Scientist: The target is the RWD domain of the mouse E3 ubiquitin ligase RNF25: SEVEVLESIYLDELQVMKGNGRSPWEIFITLHPATAEVQDSQFVCFTLVLRIPVQYPHEVPQISIRNPRGLSDEQIHKISQALGHVAKEGLGTAMLYELIEKGKEILTDN

The starting binder is a nanobody: EVQLVESGGGVVQPGGSLRLSCAASGFTFSDYLLYWYRQAAGIERELIAAISRGGRASYVDSVKGRFTISRDNSENTMYLQMNSLRAEDTGLYYCARRGMSTRDYEITFSSDSWGQGTLVTVSS

Here is the predicted structure of the unmutated complex.
């Protein structure tokens, strides 16, 4: 149900790989700064991958940053730490939207 | 050395209550997600409750409304208050911590330390 809501929000930007009883669901979305409509910022991005365990939201998702562009290793580390923090604080709640929006926020601020 | 020590288990009648404790040492307690699991004879260890660093609790359906997880970061202790106990609640109760790793652009959480368990027996 949470994934269906995300599909409504992000439409074609979100790719969902459905899981089964033993394999987690995976969500893929390429994130750009909220200011990506400005020509110069559209070259900064990364793909966020969220692996949703069977016991979600009682367990937090595994979070992957893939194919970063226009980002230094230090910036990627900061993104990783911020996303990890959101996941820790979101235990027990529907946190996937917050993770996606946090990723966008961090890209905008850099 | 990281240590997690469960206590508070015992024998109780159906409908009774117990409070379990998980005393932690050897790490910065407030930085970790903490979990309670239980294991009945012949069954795999199952998650029952989790608590975030800030105290937000999460429960599987079988215990929701009957069990309350809490933590006291100043005492490095997590608790599980168990009310309205049933025979199916019988088992070894374990606490665990979940660590975060941020290697190779992967953020993962895994249980990297467990206690030895405390036995809860619900019988008439």

Numbering runs sequentially along each chain, without an antibody scheme. How does the binder sit?

Colleague: All structures and binding effects here come from computation, not measurement. In CDR3, Y105 and I107 pair backbones with target strand residues I65 and I63, while M100 and F109 lie against the target helix around G84 and K88. CDR2 covers target loop residue L91, and L33 in CDR1 touches target K88.

Scientist: What does L33P/E106R do to the binder?

Colleague: It ranks far worse. Besides L33's contact, the start has E106 hydrogen-bonding to target Q62 and S64. The mutant has no reliable placement, so neither mutation can be singled out.

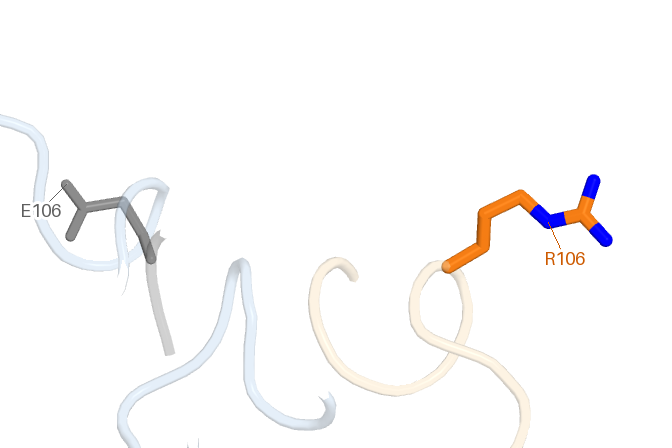
E106R is shown with the old binder overlaid on the new pose, old side chain gray and new orange; target residues, blue in close-ups, are too distant to draw. Only one of the repeated predictions is pictured each time, with dashes for its possible hydrogen bonds; the text counts only contacts that most of the models share.

Scientist: And L33P alone?

Colleague: It probably ranks worse. Proline still touches target K88, and binder Y35 gains packing against target L91, but hydrogen bonds from binder Y35 to the target's H58 backbone and from binder E106 to target S64 disappear.

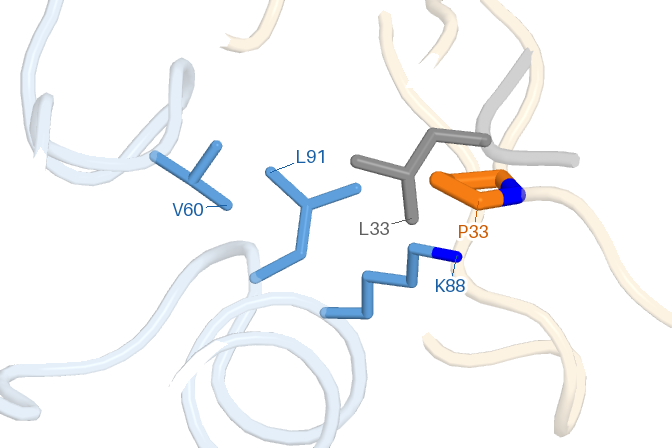
L33P is shown with target V60, K88 and L91.

Scientist: What about E106R/I107V?

Colleague: The modelled interaction gets far weaker. Both original residues contact the target strand, and the mutant's pose is uncertain. Reversing the charge at 106 may be harmful, but it is not isolated.

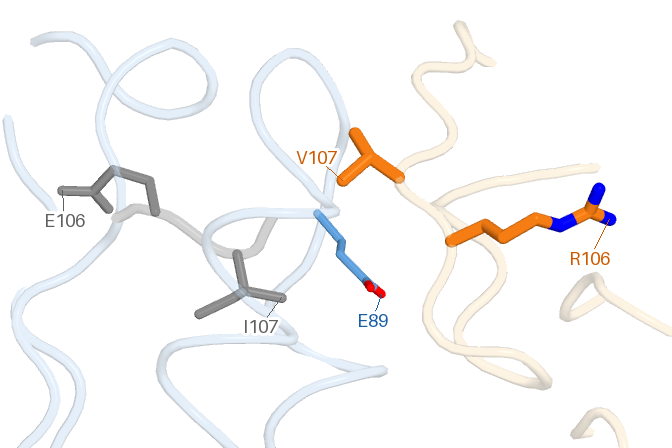
E106R/I107V appears in an overlay with target E89.

Scientist: How does L33Y/S58W fare?

Colleague: Far worse, with no dependable pose. Larger aromatic rings may not fit where leucine meets target K88 and serine hydrogen-bonds to target H58.

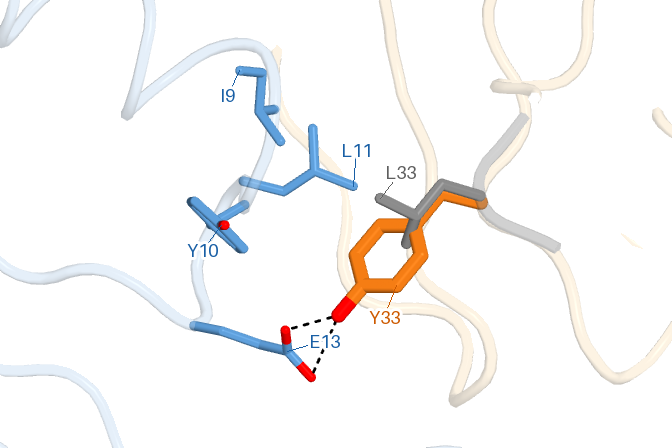
L33Y appears in an overlay with target I9, Y10, L11 and E13.

Scientist: And L33P/I107V?

Colleague: This mutant also ranks far worse. It alters side chains that lie against target K88, I63 and S80, but its placement is too uncertain to explain the loss.

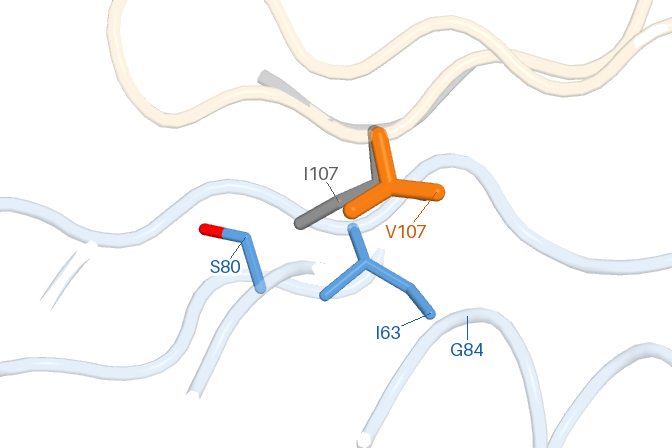
I107V is shown with target I63, S80 and G84.

Scientist: What happens with S52N/I107V?

Colleague: The modelled interaction gets stronger, making this the incumbent, the design that mutants now build on. Asparagine keeps serine's packing against target L91 and adds a hydrogen bond to the target's E89 backbone. Valine preserves isoleucine's contacts. The amide's longer reach plausibly helps, though the mutations arrive together.

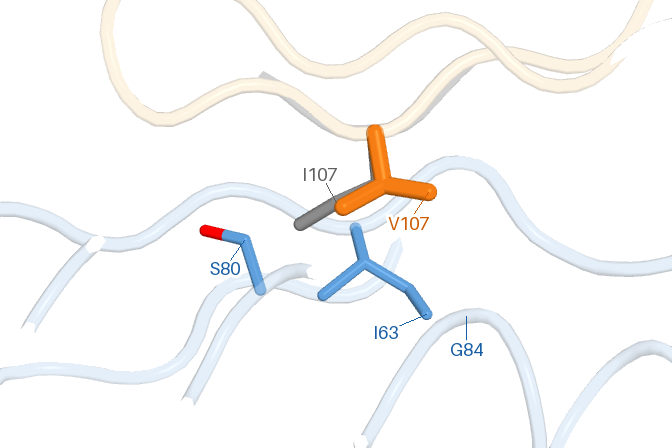
I107V is drawn beside target I63, S80 and G84.

Scientist: Suppose L33P/T102I is added.

Colleague: That ranks far worse than the incumbent. Isoleucine lacks the hydroxyl of T102, which hydrogen-bonds to target Q81, and proline constrains CDR1, but without a trustworthy pose the cause stays open.

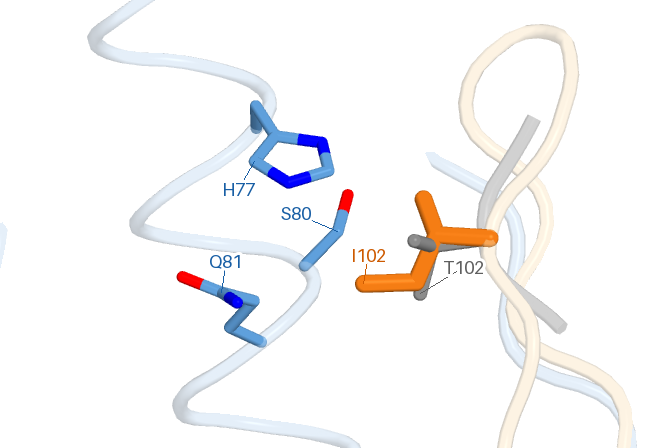
T102I is shown with target H77, S80 and Q81.

Scientist: What does R98I do?

Colleague: It ranks about the same and is not kept. The salt bridge to target E59 goes, and isoleucine finds no lasting contact, suggesting that the bridge brings little net benefit.

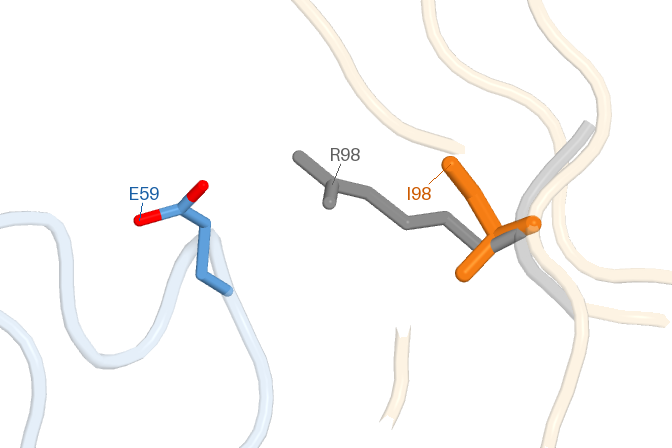
R98I is shown with target E59.

Scientist: And R98L/T102I?

Colleague: The modelled interaction becomes much weaker, with no reliable pose. Giving up polar contacts to target E59 and Q81 together may be too costly.

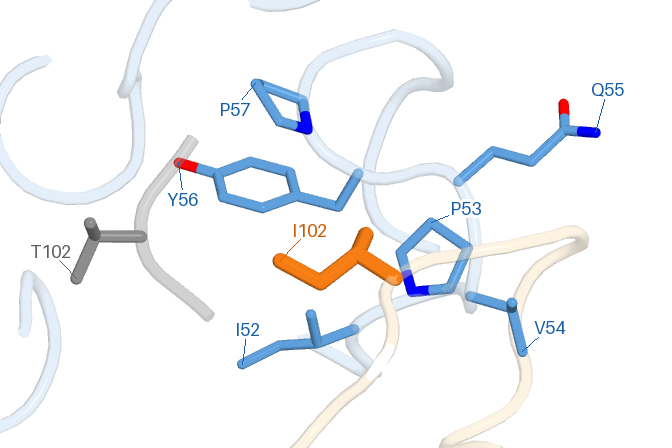
T102I appears in an overlay with target I52 through P57.

Scientist: How about L33P alone on this incumbent?

Colleague: It ranks far worse. Proline retains the contact with target K88, but binder Y35 and E106 again lose their hydrogen bonds to target H58 and S64. The cost in this background may therefore be indirect.

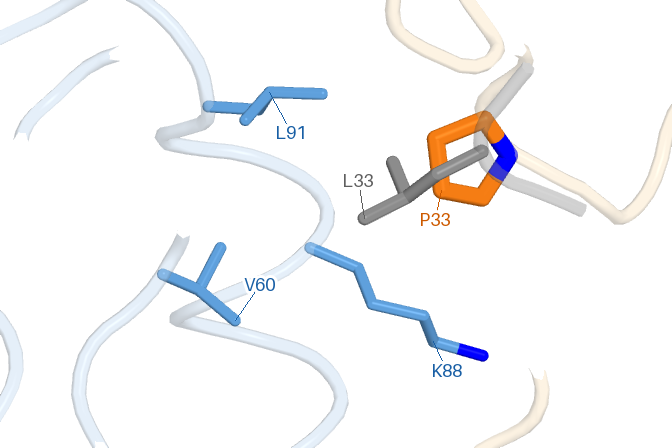
L33P is drawn beside target V60, K88 and L91.

Scientist: And T102I alone?

Colleague: The ranking hardly moves, so T102 stays. Isoleucine trades the hydrogen bond to target Q81 for added packing against target H77. Gains and losses, here and elsewhere, seem to cancel.

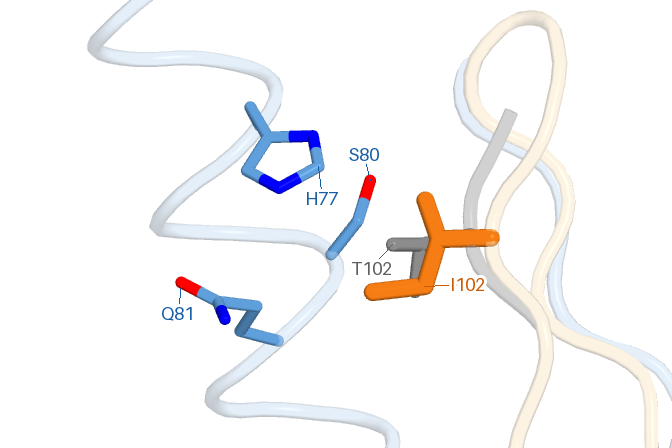
T102I is drawn beside target H77, S80 and Q81.

Scientist: What about L33P/R98L?

Colleague: It ranks better and becomes the incumbent. Proline now touches target L91 as well as K88, and leucine exchanges the salt bridge to target E59 for packing against target V60. Binder Y35 also meets target L91, without losing its hydrogen bond. Since L33P fares poorly while R98 remains, the pair may fit this hydrophobic patch jointly, though R98L alone is untested.

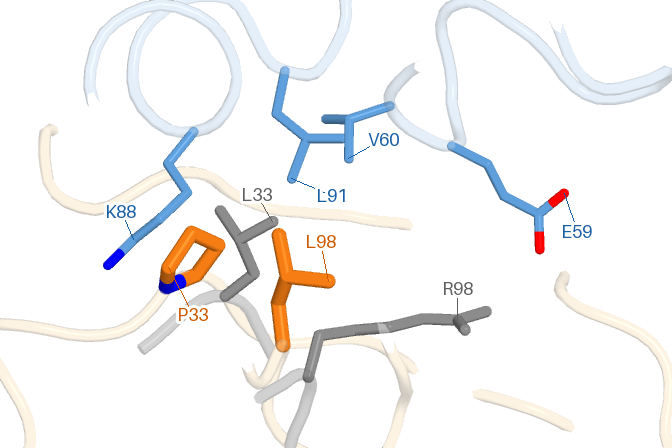
L33P/R98L is shown with target E59, V60, K88 and L91.

Scientist: How does A50F/I51W compare?

Colleague: It ranks far worse and cannot be placed with confidence. In the incumbent, A50 rests against target L91 and I51 only grazes it, so there may be no room for two large rings.

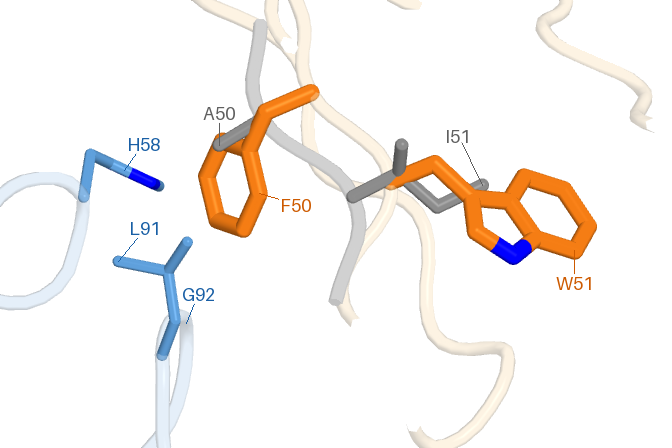
A50F/I51W is shown with target H58, L91 and G92.

Scientist: And P33S/V107L?

Colleague: The modelled interaction gets far weaker. Serine offers less nonpolar surface to target K88 and L91, and leucine lacks the strand-favoring beta branch beside target I63. Either could matter, but the pose is unreliable.

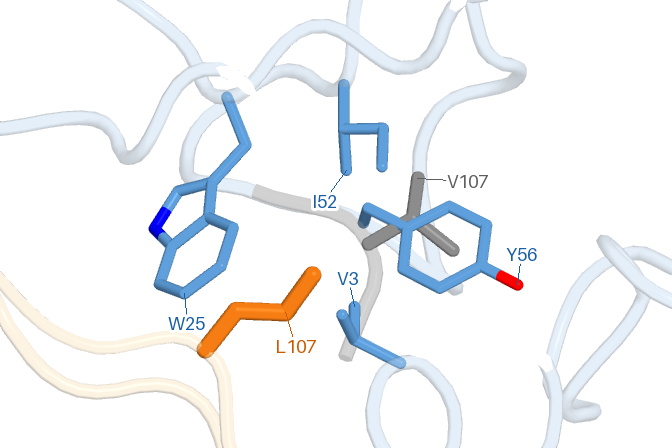
V107L appears in an overlay with target V3, W25, I52 and Y56.

Scientist: What does L98F change?

Colleague: The rank is essentially level, so leucine stays. Phenylalanine keeps the contact with target V60 and reaches target K88, but binder M100 loses its packing there and binder N52 its hydrogen bond, apparently an even exchange.

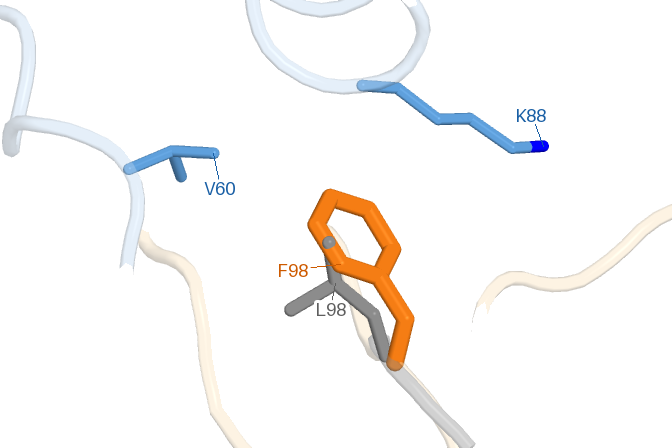
L98F is shown with target V60 and K88.

Scientist: What about S111I?

Colleague: The modelled interaction strengthens, and this mutant is the new incumbent. Neither side chain touches the target consistently, so direct contacts do not explain it. Binder F109 gains a backbone hydrogen bond to target Q62, perhaps because CDR3 settles differently.

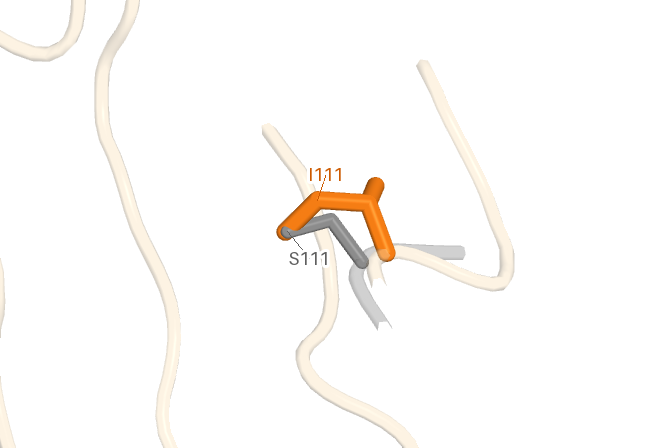
S111I is shown with no target residue near enough to draw.

Scientist: And R56T/E106Y?

Colleague: It ranks about equal and is not carried forward. Threonine loses arginine's hydrogen bonds to the target backbone at E89 and L91. Tyrosine still lies against target S64, but gives up glutamate's hydrogen bond there and its salt bridge to target R51. Those polar contacts appear dispensable in this combination.

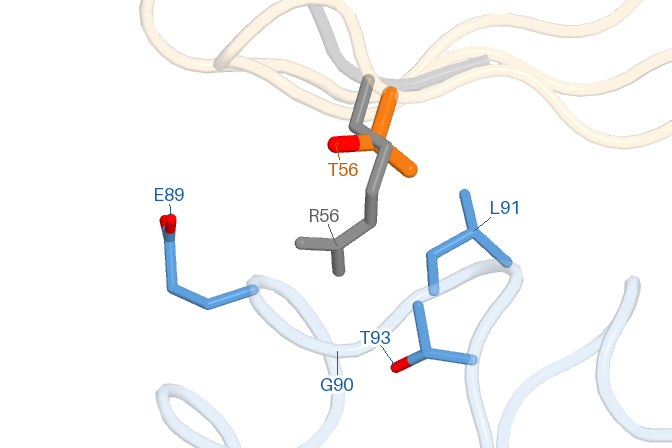
R56T is shown with target E89, G90, L91 and T93.

Scientist: How does F109T fare?

Colleague: It ranks far worse. Phenylalanine spans target V60, G84, A87 and K88, whereas threonine keeps only V60 and the backbone hydrogen bond to target Q62. Small glycine and alanine residues likely leave a hollow on the helix that the ring fills and threonine cannot.

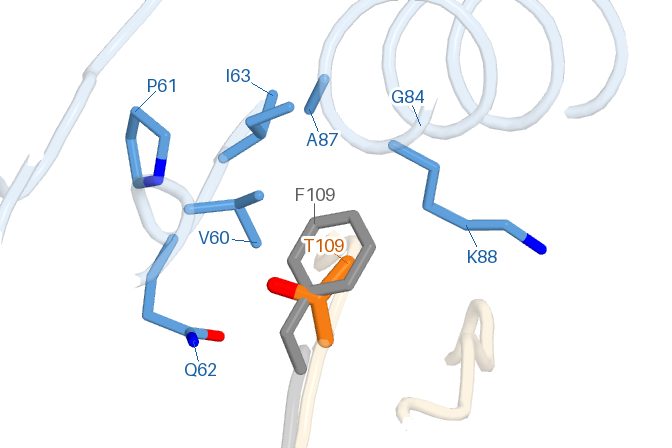
F109T is shown with target V60 through I63, G84, A87 and K88.

Scientist: Which design ranks best overall?

Colleague: The one carrying L33P/S52N/R98L/I107V/S111I, which ranks far better than the start and has a confidently predicted interface: EVQLVESGGGVVQPGGSLRLSCAASGFTFSDYPLYWYRQAAGIERELIAAINRGGRASYVDSVKGRFTISRDNSENTMYLQMNSLRAEDTGLYYCARLGMSTRDYEVTFSIDSWGQGTLVTVSS

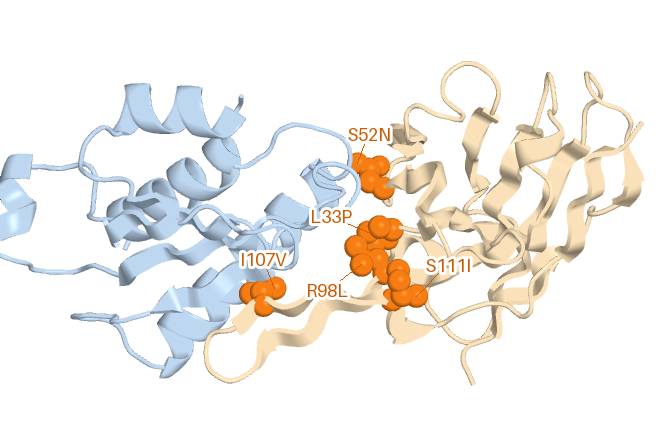
The final complex shows the target in pale blue, the binder in pale orange and the mutated side chains as orange spheres.

Scientist: So what does this target want from a binder?

Colleague: The predictions favor a CDR3 that pairs with the target strand through Y105 and a beta-branched residue at 107, and lays the F109 ring against the helix. Around target V60 and L91, they favor binder P33 together with L98, a small A50, and N52 reaching the target's E89 backbone. Isoleucine at binder position 111 helps, apparently indirectly. Salt bridges from binder positions 98 and 106 seem to matter less than this packing.

They disfavor shrinking binder F109 to threonine and introducing P33 while R98 remains. Pairs containing E106R, bulky aromatic pairs at binder positions 33 and 58 or 50 and 51, P33S/V107L and R98L/T102I also rank poorly, though the blame within each pair is unresolved.